User: A tyrosine on one of the target's helices touches three aromatic side chains of my 69-residue minibinder. The target is a non-specific serine/threonine protein kinase from Actinomycetes.

Target: MLTDSLTPSYYYGEPDQSWGPPGAPLAPGDTLASGYRIVDHLRRGSRLDVYDVWSEQRSCRCIAKTIRPERATDERAIAWLRNEGVLLTQLTHPHLLRGYEIVRTAEPERPALITETLPGHTLSYLIAELGRLRPVDAAVLGIQLCSALHYLHGHGWVHLDVKPSNVVEIGGRAVLLDLSLVCRIGEKSSAGTFDYLSPEQARGERMSPAADVWGLGVTLYEALSGTTPWASASHRERTEGGSRHYPQRDERAAPLRTHRRLPAALSRTVDECLTPDPKSRPSIADVSAKLVAWSGMDPRSIGA

Starting binder: DEFYLRMYYIDNGAHDDDPAYAARKILRLYRAMRDIPPYRKYAIYILKKYGRHNPEYAEVYDKVMEEES

Backbone model:
């Protein structure tokens, strides 16, 4: 059922040699697949197109992710998208994006993953607009992300790309997105987003739930301060021997309280997520318990 | 609204899979929508954020900041 041979790291590694010229994206009004019409083309990556579509069965808008037409025989991209689709359709959680199904397009035939449309704001956008979140709002968001990550980890997966742009906030409900980079617990990976990579991801080591505690920590750090821990351009732009320098491998993050006066319990909880040794990093359960204790926002209590 | 949904999908293009393509797309959107303050502000924010560790984004950020002056 779930393919275990696909890791997100292959997604970045191979030069693209002979796929031919880019095929045009589908236009508004075109049929993506039976029962799905294109409303708009939202994004084109190296391998995928993302569309806003009308779902006839559901009588609503959905999101469709599919392989670029010139890459319809790219077996790695196809397997990767199918793996994400299997996960999103089998895993159901209030704080995790819901996948509906994988369908086949017509010409060229290729898989398309259909997911719910989330009409809220990304956390990345909210940080840009507000500068930083109120402490209680960041804590509630953190508790909800811990819940989604706990669920994902319990099914044997590590997200690897927890960051503000992968979180949508809809009327007080946070939803974690984008299972495109997940790997099984124990697999090696270096996949992720530079500012949010744990030291073990940067070294390509075996992944554990601790990698997602790190990504959560950077996310909350940014939500509370408006910046990531290693925002200095000199550290990020240096290259040694043709590879990127990852300061999280060699340097400690500045304590969150250097950027903002915050209650010590809250700032310490976030700082502890950025413990370099994954074995010494707190568990998702530990982080959640500390955020609940500080905020009083216990998800086990109705009306709390 | 569709503005925020489009910004989310542009932001996700900041993965390392094709950073030159993603940065150029954000530049085109900036130029097309710079008279709409939320688009303008968010495009600049994303280019600056990812330009810290990605030279393709940094290059586009510099172009945008030149156009802003």

Reply: That is target Tyr125, against binder Phe3, Tyr4 and Tyr42. Every structure and binding outcome discussed here is computed rather than measured. Each step modifies the incumbent, the best design so far, and is judged against it.

User: What does K25R do?

Reply: Binder Lys25, in helix 2, only grazes the target strand from His41 to Arg44. The variant is a comparable predicted binder, so the start remains the incumbent. Arginine rests on target Leu42 and hydrogen-bonds to the backbone there and at His41, but these contacts bring no evident benefit.

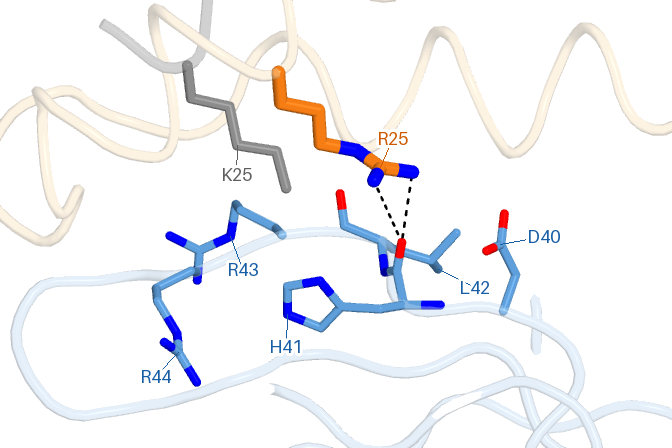
K25R near target His41 to Arg44, with the old side chain gray, the new one orange and target residues blue. Here and below, any dashes link polar atoms that lie close in one sampled model; the text counts only contacts that most of the models share.

User: And I46M?

Reply: Binder Ile46, in helix 3, lightly brushes target Ser124. Methionine makes a poorer predicted binder and is dropped. No reliable pose emerges, leaving the cause unclear.

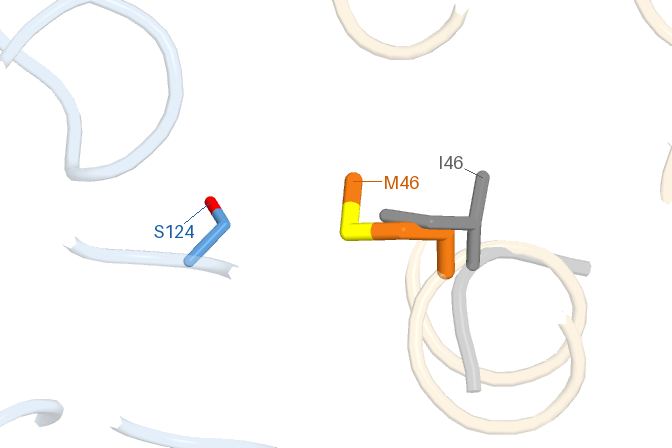
I46M beside target Ser124.

User: What about N12S/D17A together?

Reply: Binder Asn12, in helix 1, hydrogen-bonds through its backbone to target Arg43. Binder Asp17, in the following loop, touches target Tyr12 and hydrogen-bonds to target Ser46. This variant is a far better predicted binder and becomes the incumbent.

The serine sits loosely by target Lys163, Ser165, Asn166 and Asp178, while the alanine has no lasting contact. Binder Tyr4 gains hydrogen bonds to the target backbone at Gly120 and Thr122. Smaller side chains may let helix 1 settle better, though neither substitution can be credited alone.

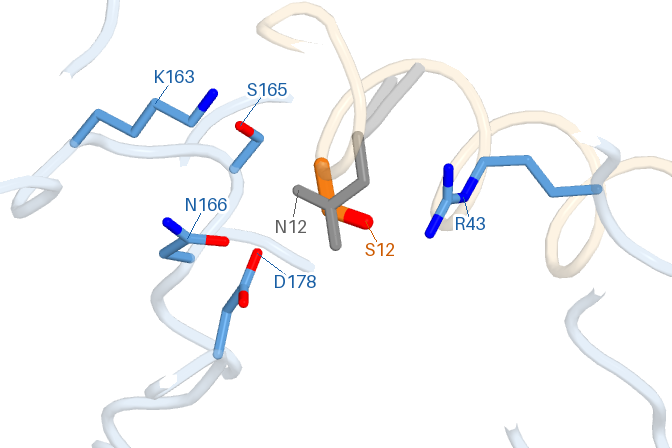
N12S among target Arg43, Lys163, Ser165, Asn166 and Asp178.

User: How does R6K fare?

Reply: Binder Arg6, in helix 1, forms a salt bridge with target Asp40 and leans on target Leu42. Lysine gives a better predicted binder and is carried forward. It preserves both interactions, so the contacts do not explain the gain.

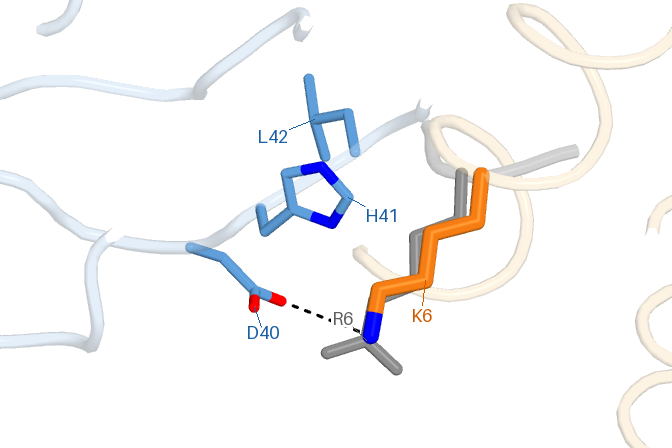
R6K beside target Asp40 and Leu42.

User: What happens with D11H?

Reply: Binder Asp11, in helix 1, hydrogen-bonds to target Ser124 and touches target Ser165. The result is a far poorer predicted binder, so aspartate stays. There is no trustworthy pose to inspect, but a bulky ring may fit badly where a small carboxylate accepts a hydrogen bond.

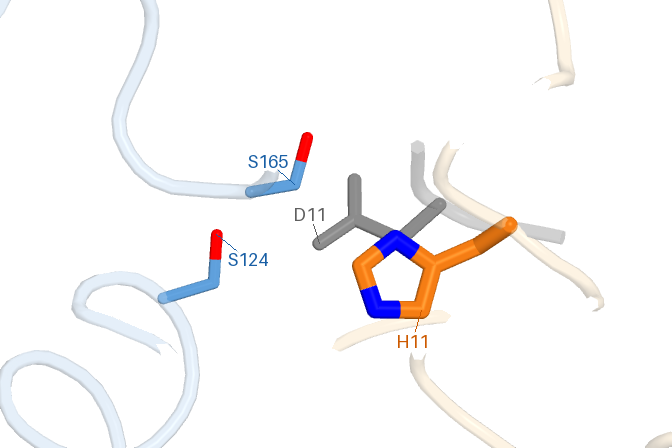
D11H with target Ser124 and Ser165.

User: And R52I, in helix 3?

Reply: Binder Arg52 reaches several target residues: it salt-bridges to Asp195, hydrogen-bonds to Thr228, touches Ala231 and bonds through its backbone to Arg238. With isoleucine the design is a poorer predicted binder, and the incumbent stands. The new residue keeps target Ala231 and Arg238 and adds His235, which probably fails to repay the lost salt bridge and side-chain hydrogen bond.

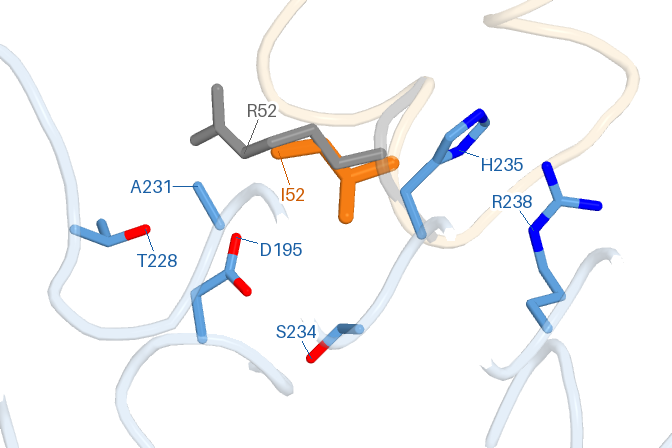
R52I near target Asp195, Thr228, Ala231, His235 and Arg238.

User: What does H15E change?

Reply: Binder His15, in the loop after helix 1, hydrogen-bonds to target Asp161 and lies against target Leu181. This step yields a far poorer predicted binder and is set aside. Glutamate touches target Thr193 instead, the pose moves, and binder Tyr4 loses its hold on target Thr122 and Tyr125. Repulsion from target Asp161 may contribute, as may losing the ring's fit.

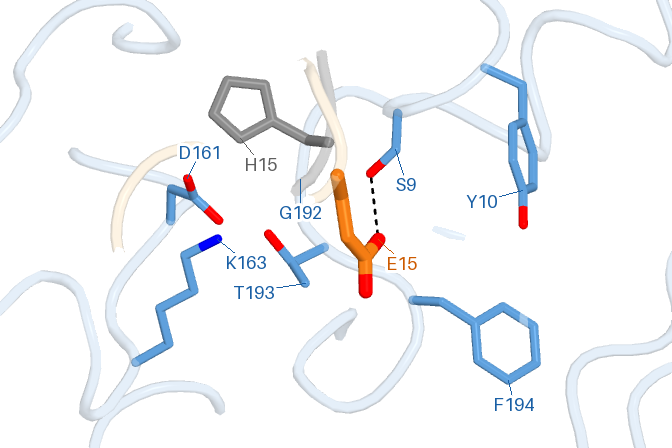
H15E near target Asp161, Lys163 and Thr193.

User: And its neighbour, D16N?

Reply: Binder Asp16 salt-bridges to target Arg43 and hydrogen-bonds to both the backbone and side chain of target Ser46. Asparagine produces a far poorer predicted binder and is not kept. Its pose is uncertain, but since the two side chains are similar in size, the lost charge is a likely cause.

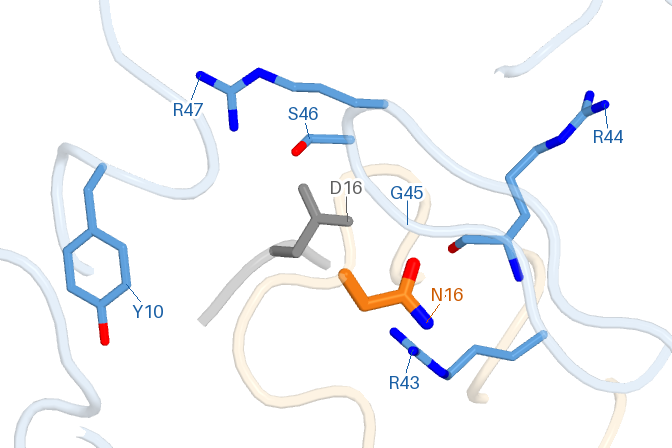
D16N beside target Arg43 and Ser46.

User: How about H15L?

Reply: This again replaces the histidine that meets target Asp161 and Leu181. The variant is a far poorer predicted binder, so histidine remains. Leucine merely skims target Gly13 and Gly192. Because a neutral replacement also suffers, repulsion cannot be the whole explanation here: histidine's shape and hydrogen bonding probably matter.

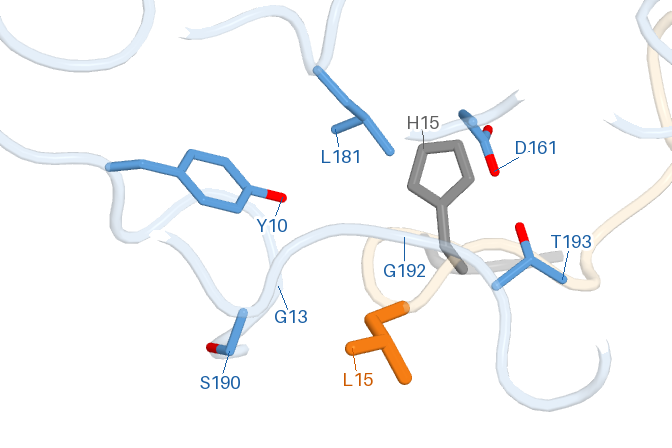
H15L with target Gly13, Asp161, Leu181 and Gly192.

User: What comes of H15E/P38Q?

Reply: Besides the histidine at target Asp161 and Leu181, this replaces binder Pro38, which sits in helix 3 against target Tyr125 and Glu129. A far poorer predicted binder results, and neither substitution is retained. Glutamine keeps proline's partners, while glutamate again meets target Thr193 in a displaced pose. H15E is damaging alone, so it could account for the loss.

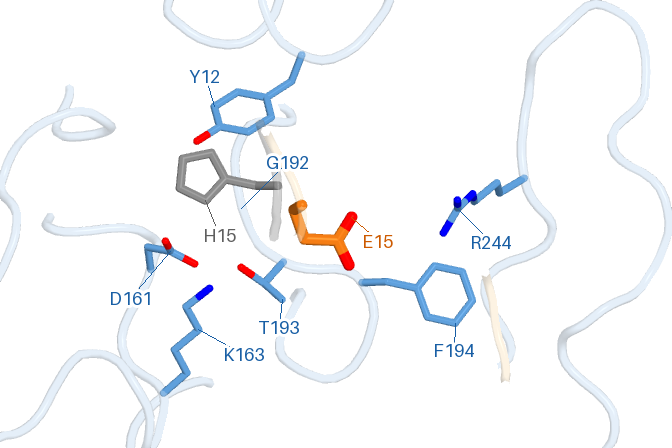
H15E with target Asp161, Gly192 and Thr193.

User: What about Y8M?

Reply: Binder Tyr8, in helix 1, rests against target Thr122 and Leu177. Methionine makes this a far better predicted binder, and it becomes the incumbent. The new side chain keeps only target Thr122, while binder Tyr21 regains contact with target Arg44. A flexible, nonpolar chain may fit more easily than a rigid ring, though the contacts hardly explain so large a gain.

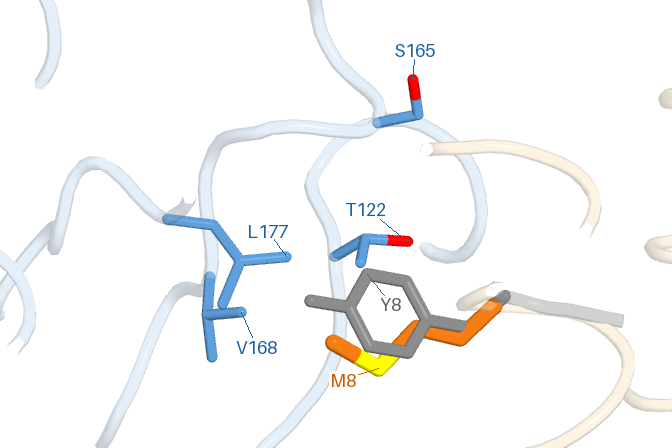
Y8M near target Thr122, Val168 and Leu177.

User: And Y4I?

Reply: Binder Tyr4, a helical turn earlier, touches target His121 and Tyr125 and hydrogen-bonds to the backbone of target Thr122. The isoleucine version is a poorer predicted binder, so tyrosine stays. Isoleucine still meets both rings but has no hydroxyl for hydrogen bonding, and binder Glu2 loses its salt bridge to target Arg61. Either loss could matter.

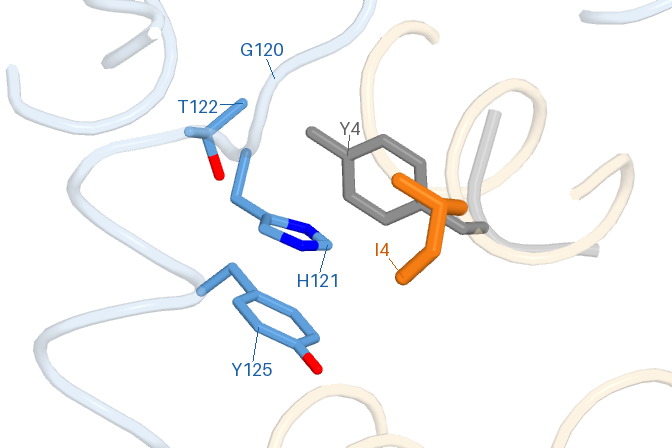
Y4I beside target His121, Thr122 and Tyr125.

User: How does S12E/H53F compare?

Reply: Binder Ser12 now touches target Ser165 and hydrogen-bonds to target Asn166 and, through its backbone, Lys163. Binder His53, in helix 3, lies on target Phe194. Together the substitutions give a far poorer predicted binder, and both are discarded.

Glutamate trades serine's partners for a salt bridge with target Arg43, while phenylalanine keeps target Phe194 and adds His235. Losing serine's compact polar fit is a plausible cause, but this step cannot separate the two effects.

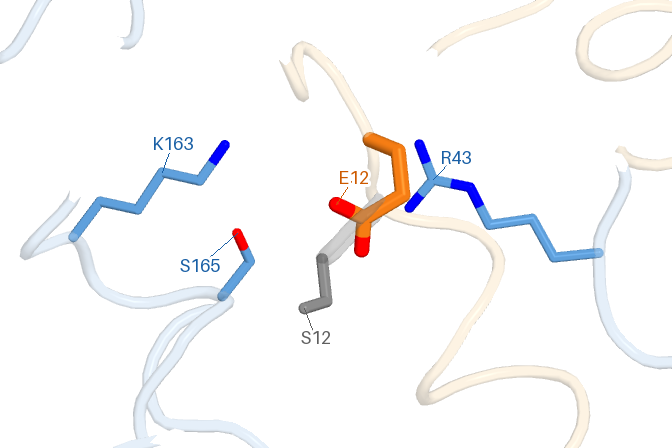
S12E near target Arg43, Lys163 and Ser165, with the old binder laid onto the new pose.

User: What does N54I do?

Reply: Binder Asn54, in the loop after helix 3, scarcely reaches target Arg244. The variant is about as good a predicted binder as the incumbent, which keeps its place. Isoleucine finds no steady partner, suggesting a peripheral position.

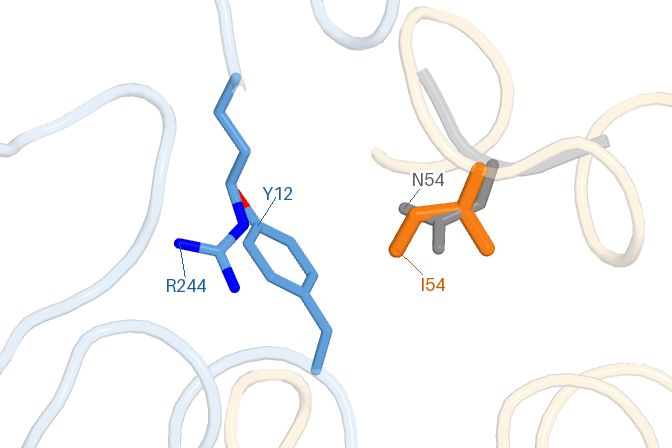
N54I with target Tyr12 and Arg244.

User: And H15E/Y42R?

Reply: In this incumbent, binder His15 rests on target Leu181. Binder Tyr42, in helix 3, hydrogen-bonds to target Thr122 and covers target Ser124, Tyr125 and Ala128. The pair makes a far poorer predicted binder and is not adopted.

The pose shifts, with glutamate salt-bridging to target Lys163, hydrogen-bonding to Ser165 and touching Thr193. Arginine retains only target Tyr125. The new polar contacts apparently cannot replace what the rings provide, although Y42R's own share is unknown.

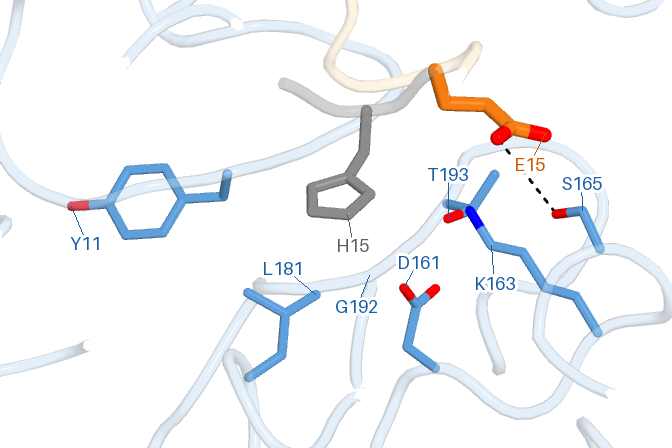
H15E among target Lys163, Ser165, Leu181 and Thr193.

User: Which design ranks highest overall?

Reply: The one carrying R6K/Y8M/N12S/D17A. It is a far better predicted binder than the start, with a confidently modelled interface.

Final binder: DEFYLKMMYIDSGAHDADPAYAARKILRLYRAMRDIPPYRKYAIYILKKYGRHNPEYAEVYDKVMEEES

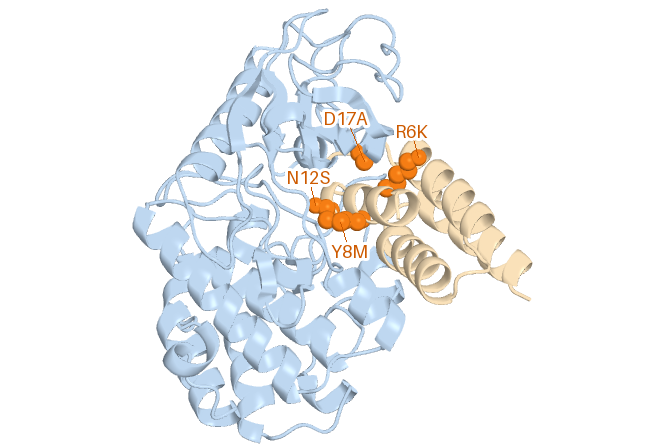
The whole final complex, with the target pale blue, the binder pale orange and side chains that differ from the start as orange spheres.

User: So what does this target want from a binder?

Reply: Along binder helix 1, the predictions favor tyrosine at position 4 for packing and hydrogen bonding, lysine over arginine at 6 opposite target Asp40, methionine over tyrosine at 8, and aspartate at 11 beside target Ser124. Small residues at 12 and 17 are favored too, though only paired substitutions support that.

In the binder loop, they favor histidine at 15 against target Leu181 and aspartate at 16 by target Arg43 and Ser46. In helix 3, they prefer Ile46 to methionine and Arg52 to isoleucine. Binder Tyr9, Tyr42 and Tyr45 also carry the modelled interface, but none is varied alone.

The changes most worth avoiding, by these predictions, are glutamate or leucine at binder position 15, histidine at 11, asparagine at 16 and the S12E/H53F pair. The substitutions at 25 and 54 make little difference, even though the former adds hydrogen bonds.